Redesigning a minibinder against a Deinococcus inorganic diphosphatase

The target was an inorganic diphosphatase from Deinococcus: MGTEWAGVVEWSAGTVERWVWQGGRVVPYRTEPRPAPVNYGCVPGTLNPADGAEVDAVWLGDPLPVGARPVGRPVGLLHLRDGDHKVIFGHVDAGLDGLLAWFPPERGAAVQNAGAAQAWLLTTVR

The starting binder was: MLTARELYERHLLEGAKVYRQAFKAGLSEEETKAELKKAFPEASDEVIAEFFEMIKKYLGPAPY

A model of the two together, with the target as the first chain:
């Protein structure tokens, strides 16, 4: 049984209104020119050295409301050349191709398994 | 004096980090260029603007 992680949804799949996690709550942030490919947000309590902020996460599957706090085990890691990896939660066979299409080839997007995601996440805990 | 190509070839990951930090802090594009200028003060404003656009192309559309 692997570690479960609580996230916060900042940007609901299929929407253009993006929020941001700040000070223990989600607050309005910006309108994006294109809808979110997946539910997008972060894992509170982590620090990604690649950008000095909470680790980014995605939740594959049905749209989740902004501010939702899903709890679960990662199903994969979207590994990027620049170190700004995204942890993948939810149903790995739902929406992954749409997510991958958002990252230009130069970022080197590659999906690693759930074990890699857990191992990396544990290095990011503050 | 650094060119935008030199910045991209040698400092893309550093520049992308500055960009993402500025983005997550809610900074405008102009404020983000100011942060890049702070990180690479030897580069002219024109070079910084060009590097900024190269970083955007590298990162792609949101979510980043």
């Amino acid at each position: 049984m692997g570690t479960e992680w609580a996230g916060v949804v900042e940007w609901s799949a299929g929407t253009v209104e993006r929020w941001v996690w700040q000070g223990g709550r989600v607050v309005p942030y910006r309108t994006e020119p294109r809808p979110a490919p997946v539910n997008y947000g972060c894992v509170p309590g982590t620090l990604n050295p690649a950008d000095g902020a909470e680790v980014d996460a995605v939740w594959l599957g049905d749209p989740l409301p902004v501010g939702a706090r899903p709890v679960g085990r990662p199903v994969g890691l979207l590994h990027l050349r620049d170190g700004d990896h995204k942890v993948i939660f939810g149903h790995v066979d739902a929406g992954l191709d749409g997510l991958l299409a958002w990252f230009p080839p130069e970022r080197g997007a590659a999906v690693q398994n759930a074990g890699a995601a857990q191992a990396w996440l544990l290095t990011t805990v503050r | 004096m650094l060119t935008a190509r030199e910045l991209y070839e040698r400092h893309l990951l550093e520049g992308a980090k500055v960009y993402r930090q500025a983005f997550k802090a809610g900074l405008s594009e102009e404020e983000t260029k100011a942060e890049l200028k702070k990180a690479f003060p030897e580069a002219s404003d024109e070079v910084i603007a060009e590097f900024f656009e190269m970083i955007k192309k590298y990162l792609g559309p949101a979510p980043y």

All structures and changes in binding described here were predicted, not measured.

Under the first step, A16L/Y64F, predicted binding was better, and the variant became the parent for the next step. In the binder's first helix, L16 reached the target's D82, where alanine had made no lasting contact. At the tail, F64 lay against target Y40, replacing Y64's backbone hydrogen bonds to target K86 and R107. Added packing may have outweighed the lost contacts, but neither substitution can be credited alone.

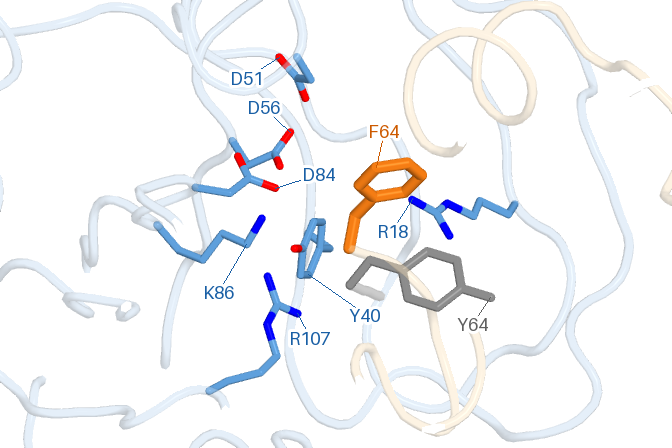
Y64F, with the old side chain gray, the new one orange, and target residues including Y40, K86 and R107 blue. Throughout, dashed lines are the polar contacts of just the one model drawn; the description keeps to bonds found in a majority of the models.

The R20K/Q21N/F23W/Y58W variant's modelled grip was far looser than the parent's. The binder's R20 had formed salt bridges with target D82 and D84, but lysine kept only the latter. The shorter N21 lost a hydrogen bond to the backbone of target D51. Both tryptophans preserved the old contacts, suggesting that the polar losses mattered more.

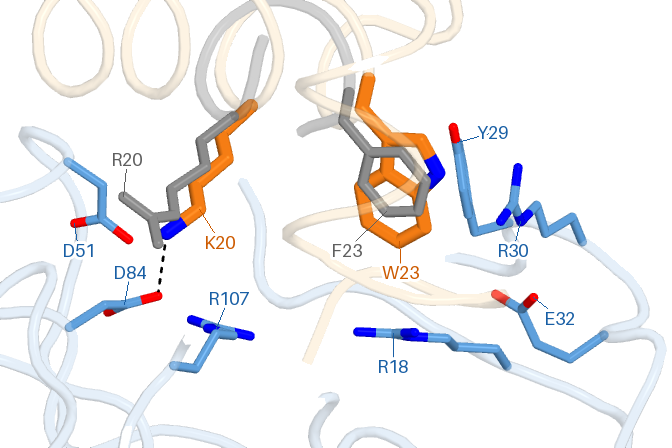
R20K and F23W beside target Y29, R30, D51 and D84.

In the L13E/L59I variant, the binder's predicted hold was weaker. L13 had rested against target D82, whereas glutamate found no steady partner, perhaps repelled by that acid. I59 gained a backbone hydrogen bond to target R107, but the binder's A62 came away from target W102.

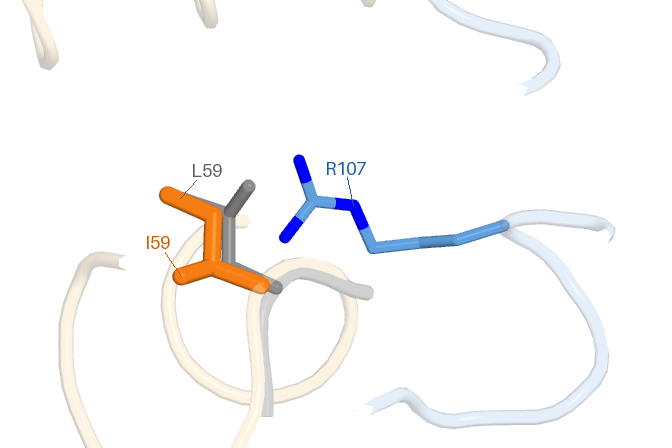
L59I beside target R107.

The prediction for L13N/Y58E/F64Y was much weaker binding. No reliable pose emerged, so the new contacts were unknown. The parent's L13 and Y58 had both touched target D82, and Y58 also met target E106, making position 58 a plausibly poor home for a negative charge.

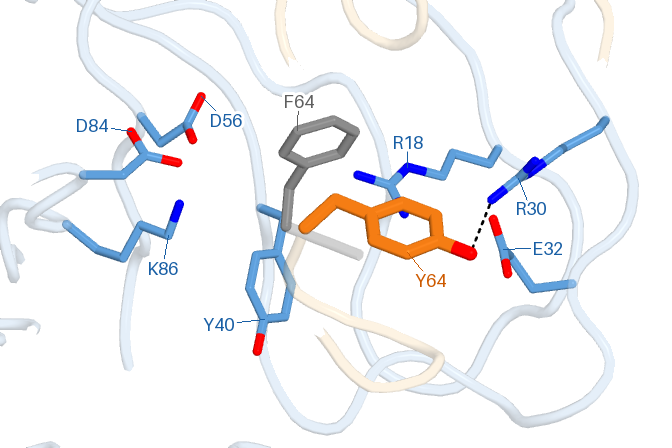
F64Y with target R18, Y40 and K86.

Against the parent, R20Y/K24W was predicted to bind far more weakly, and it could not be placed with confidence. The old side chains had formed salt bridges with target D82 and D84 (from R20) and D51 and D56 (from K24). Bulky, neutral rings cannot supply that charge pairing, which probably contributed.

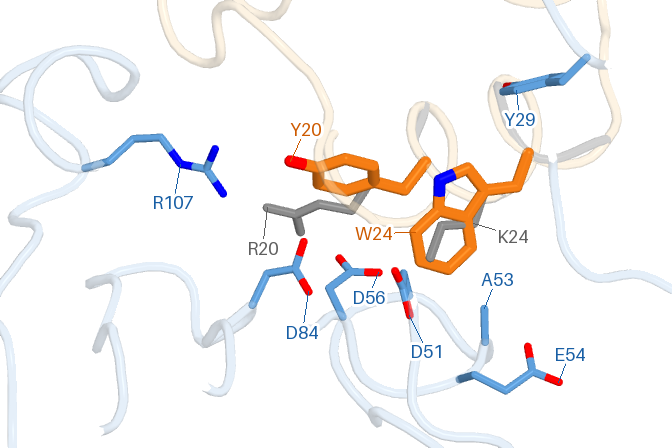
R20Y and K24W laid onto the parent's pose, near target D51, D56 and D84.

Under F23M/P61D, computed binding was worse. M23 kept the backbone hydrogen bond to target Y29 but lost the ring's packing against target Y29 and R30. D61 gave up proline's contact with target W102 and formed a salt bridge with target R34. These mixed changes did not clearly explain the result.

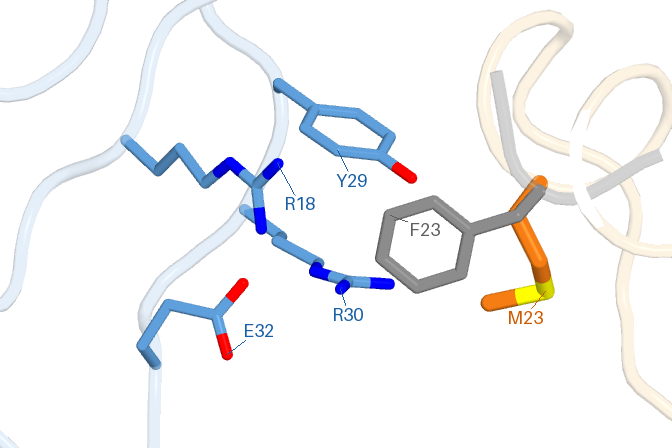
F23M beside target Y29 and R30.

The K17L/K24N/Y58R/P61M variant's predicted grip was much looser, with no dependable pose to inspect. It removed the charge that K24 had paired with target D51 and D56, along with the Y58 ring that had lain against target D82, E106 and R107. Either loss could have mattered.

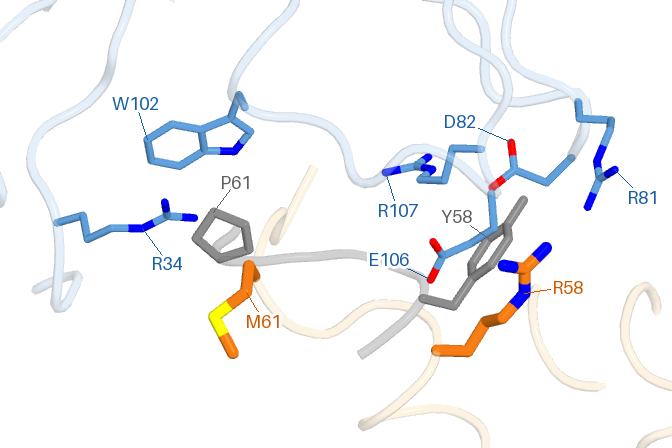
Y58R and P61M with target R34, D82, W102 and E106.

In the Y8E/R20L variant, the modelled hold was weaker. L20 still touched target D51 but could not replace arginine's salt bridges, and the binder's Q21 lost its hydrogen bond to that residue's backbone. Y8 had only grazed target E106, and E8 had no stable contact, so position 20 seemed the likelier cause.

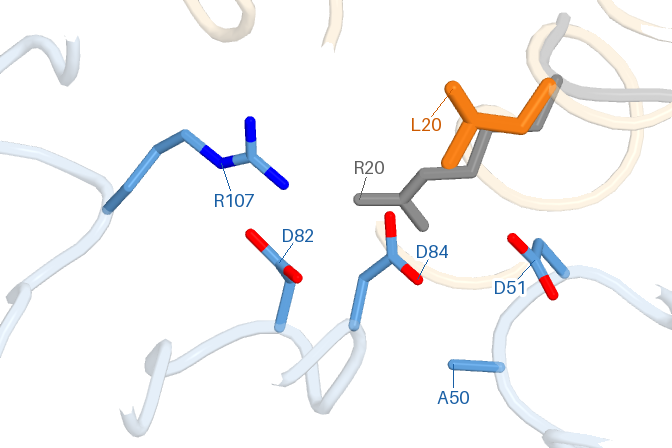
R20L among target D51, D82 and D84.

L59I/A62L/P63A/F64Y was predicted to weaken binding greatly. L62 spread across target W11, P37, Y40, W102 and F103, where alanine had met only W102. A63 touched target F103, and I59 made a backbone hydrogen bond to target R107, while Y64 lost the packing on target Y40. So much new contact left the large drop unexplained.

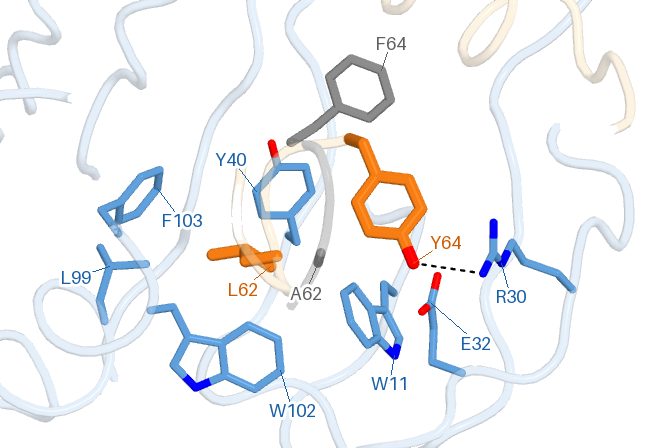
A62L and F64Y with target W11, Y40, W102 and F103.

Compared with the parent, Y8H/F23I was weaker in predicted binding. H8 gained a hydrogen bond to target E106, while I23 lost the packing on target Y29 and R30 and kept only its backbone bond. Isoleucine branches close to the backbone and may have suited the helix poorly, though its effect was not isolated.

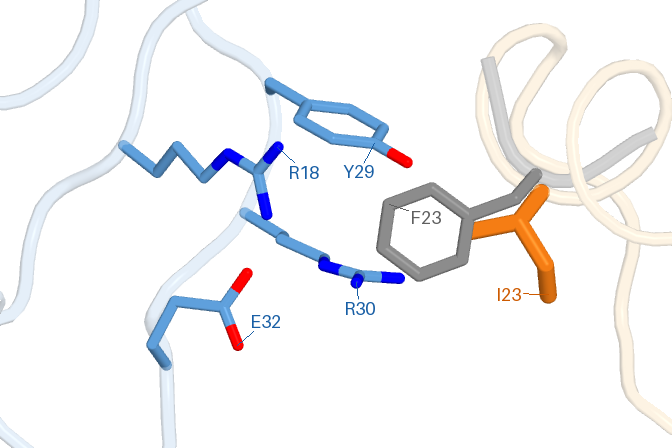
F23I beside target Y29 and R30.

Under R10K/F23M/P41S/A62G, predicted binding was better, and all four substitutions were carried forward. Positions 10 and 41 had no lasting target contact before or after, and M23 again kept just the backbone bond to target Y29. G62 only brushed target W102, but the binder's P63 settled against target Y40 and W102 as F64 left Y40. Glycine's flexibility may have helped seat the proline.

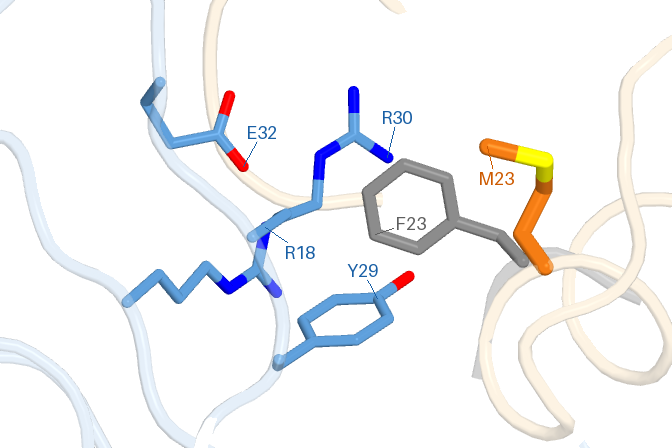
F23M with target R18, Y29, R30 and E32.

The L16N/K17V/P63V variant's computed grip was far looser than the new parent's, and its placement was uncertain. L16 had packed against target D82, P63 had sat on target Y40 and W102, and K17 had made only glancing contact. Losing that packing may have hurt, as may putting two weaker helix formers side by side.

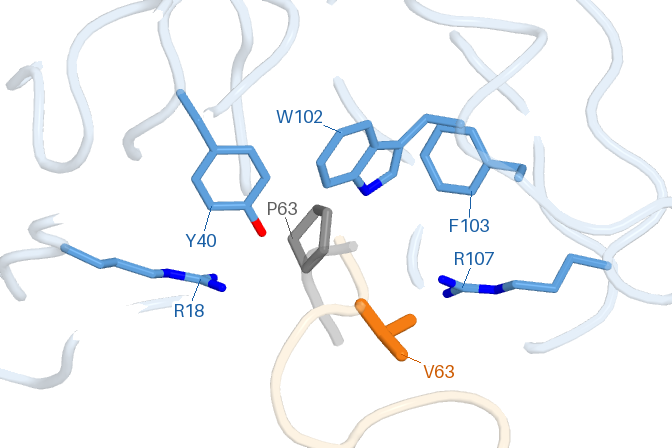
P63V with target Y40, W102 and F103.

In the L16K/L59Y/P61I variant, the predicted hold was far weaker. The pose shifted, and K16 formed a salt bridge with target D84, close to the like charge of target R107. The binder's R20 left target D82 and D84 for D51 and D56, suggesting that the new lysine had displaced it. Y59 made only light contact, while I61 packed against target R34 and W102.

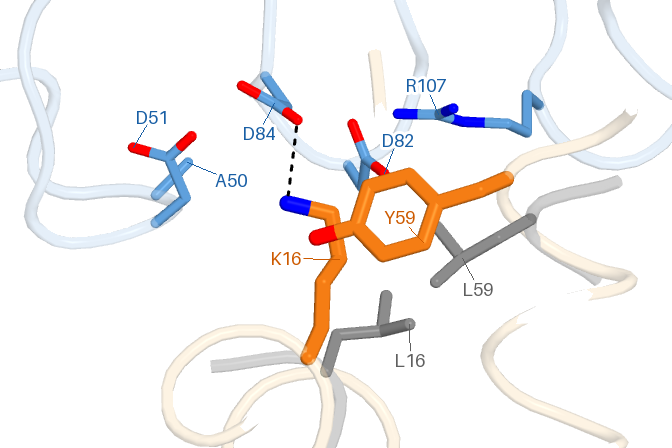
L16K and L59Y near target D82, D84 and R107.

M23W/F64Y was predicted to weaken binding. W23 added packing against target R18, Y29 and R30, while Y64 kept a backbone bond to target R107 but lost the contact F64 had by then made with target Y29. The two rings may have competed for space there, though the contacts did not settle this.

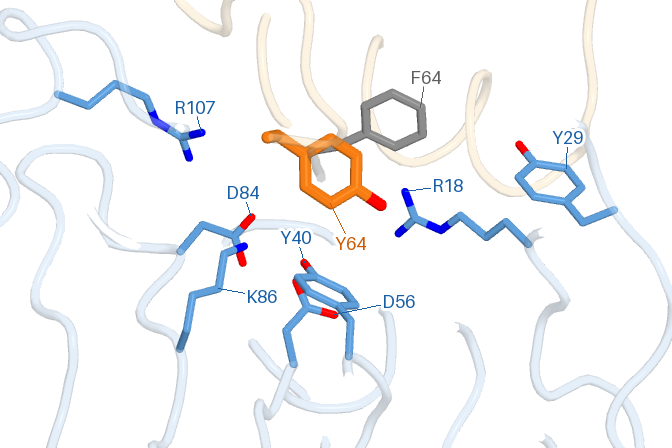
F64Y near target Y29, Y40 and R107.

Against the parent, L2M/V18T/P61D gave stronger predicted binding and was kept. Positions 2 and 18 stayed out of steady contact with the target. P61 had only skimmed target E32, R34 and W102, whereas D61 packed against target P33 and formed a salt bridge with R34. The binder's K17 also gained packing on target A50. P61D had earlier been part of a losing pair, but here proline had less contact to give up, which may explain the difference.

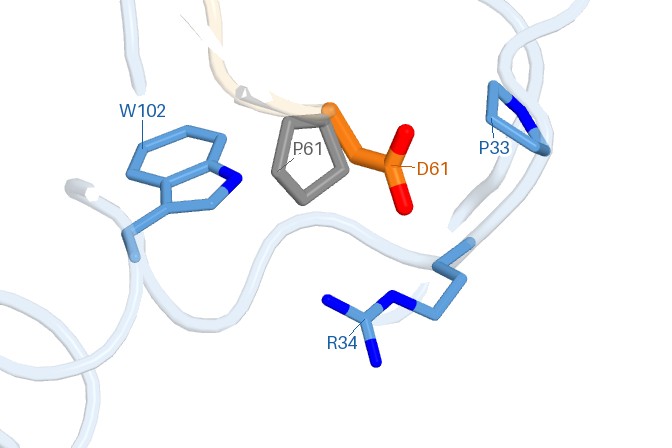
P61D beside target P33, R34 and W102.

Under K17P/F64Y, modelled binding was far worse. P17 lost lysine's hydrogen bond to the backbone of target P49, and farther along the helix, K24 lost its links to target Q22 and D56. Proline lacks the backbone hydrogen that a helix needs, so it may have distorted this stretch. Y64's new hydrogen bonds to target Y29 and R30 did not rescue the variant.

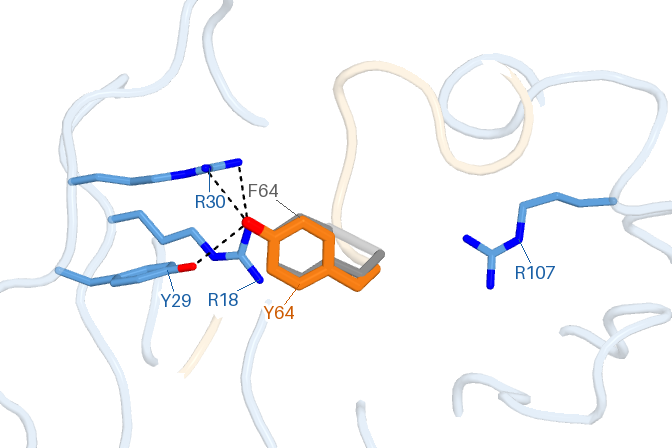
F64Y beside target Y29, R30 and R107.

The best design came from the L2M/V18T/P61D step and carried L2M/R10K/A16L/V18T/F23M/P41S/P61D/A62G/Y64F. It had a confidently modelled interface and was predicted to bind far better than the start: MMTARELYEKHLLEGLKTYRQAMKAGLSEEETKAELKKAFSEASDEVIAEFFEMIKKYLGDGPF

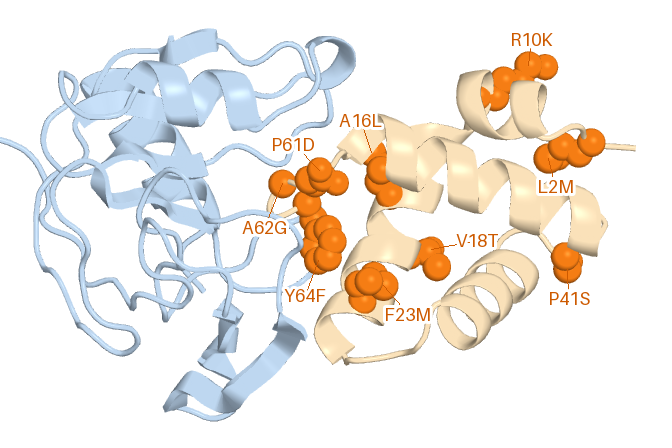
The final complex, with the target pale blue, the binder pale orange, and side chains that differ from the start as orange spheres.

The predictions favored a first helix that met the target's acidic patch with well-placed positive charges: R20 for target D82 and D84, and K24 for target D51 and D56. Around them, leucines at 13 and 16 packed against target D82, while the long polar side chains of K17 and Q21 reached the target's backbone. From the third helix, Y58 offered both a ring and a hydrogen bond to target D82.

In the tail, the favored combination was an acid at 61 facing target R34, glycine at 62, proline at 63 against the target's aromatic residues, and phenylalanine at 64. Methionine sufficed at 23, where the hydrogen bond came from the backbone. Substitutions always came in groups, so these preferences remain inferences.

The predictions disfavored variants that replaced R20, K24 or Y58, put an acid at 13, or introduced lysine at 16 or proline at 17. Every variant restoring tyrosine at 64 also lost ground, as did those with tryptophan at 23 or leucine at 62, even though those two side chains touched more of the target.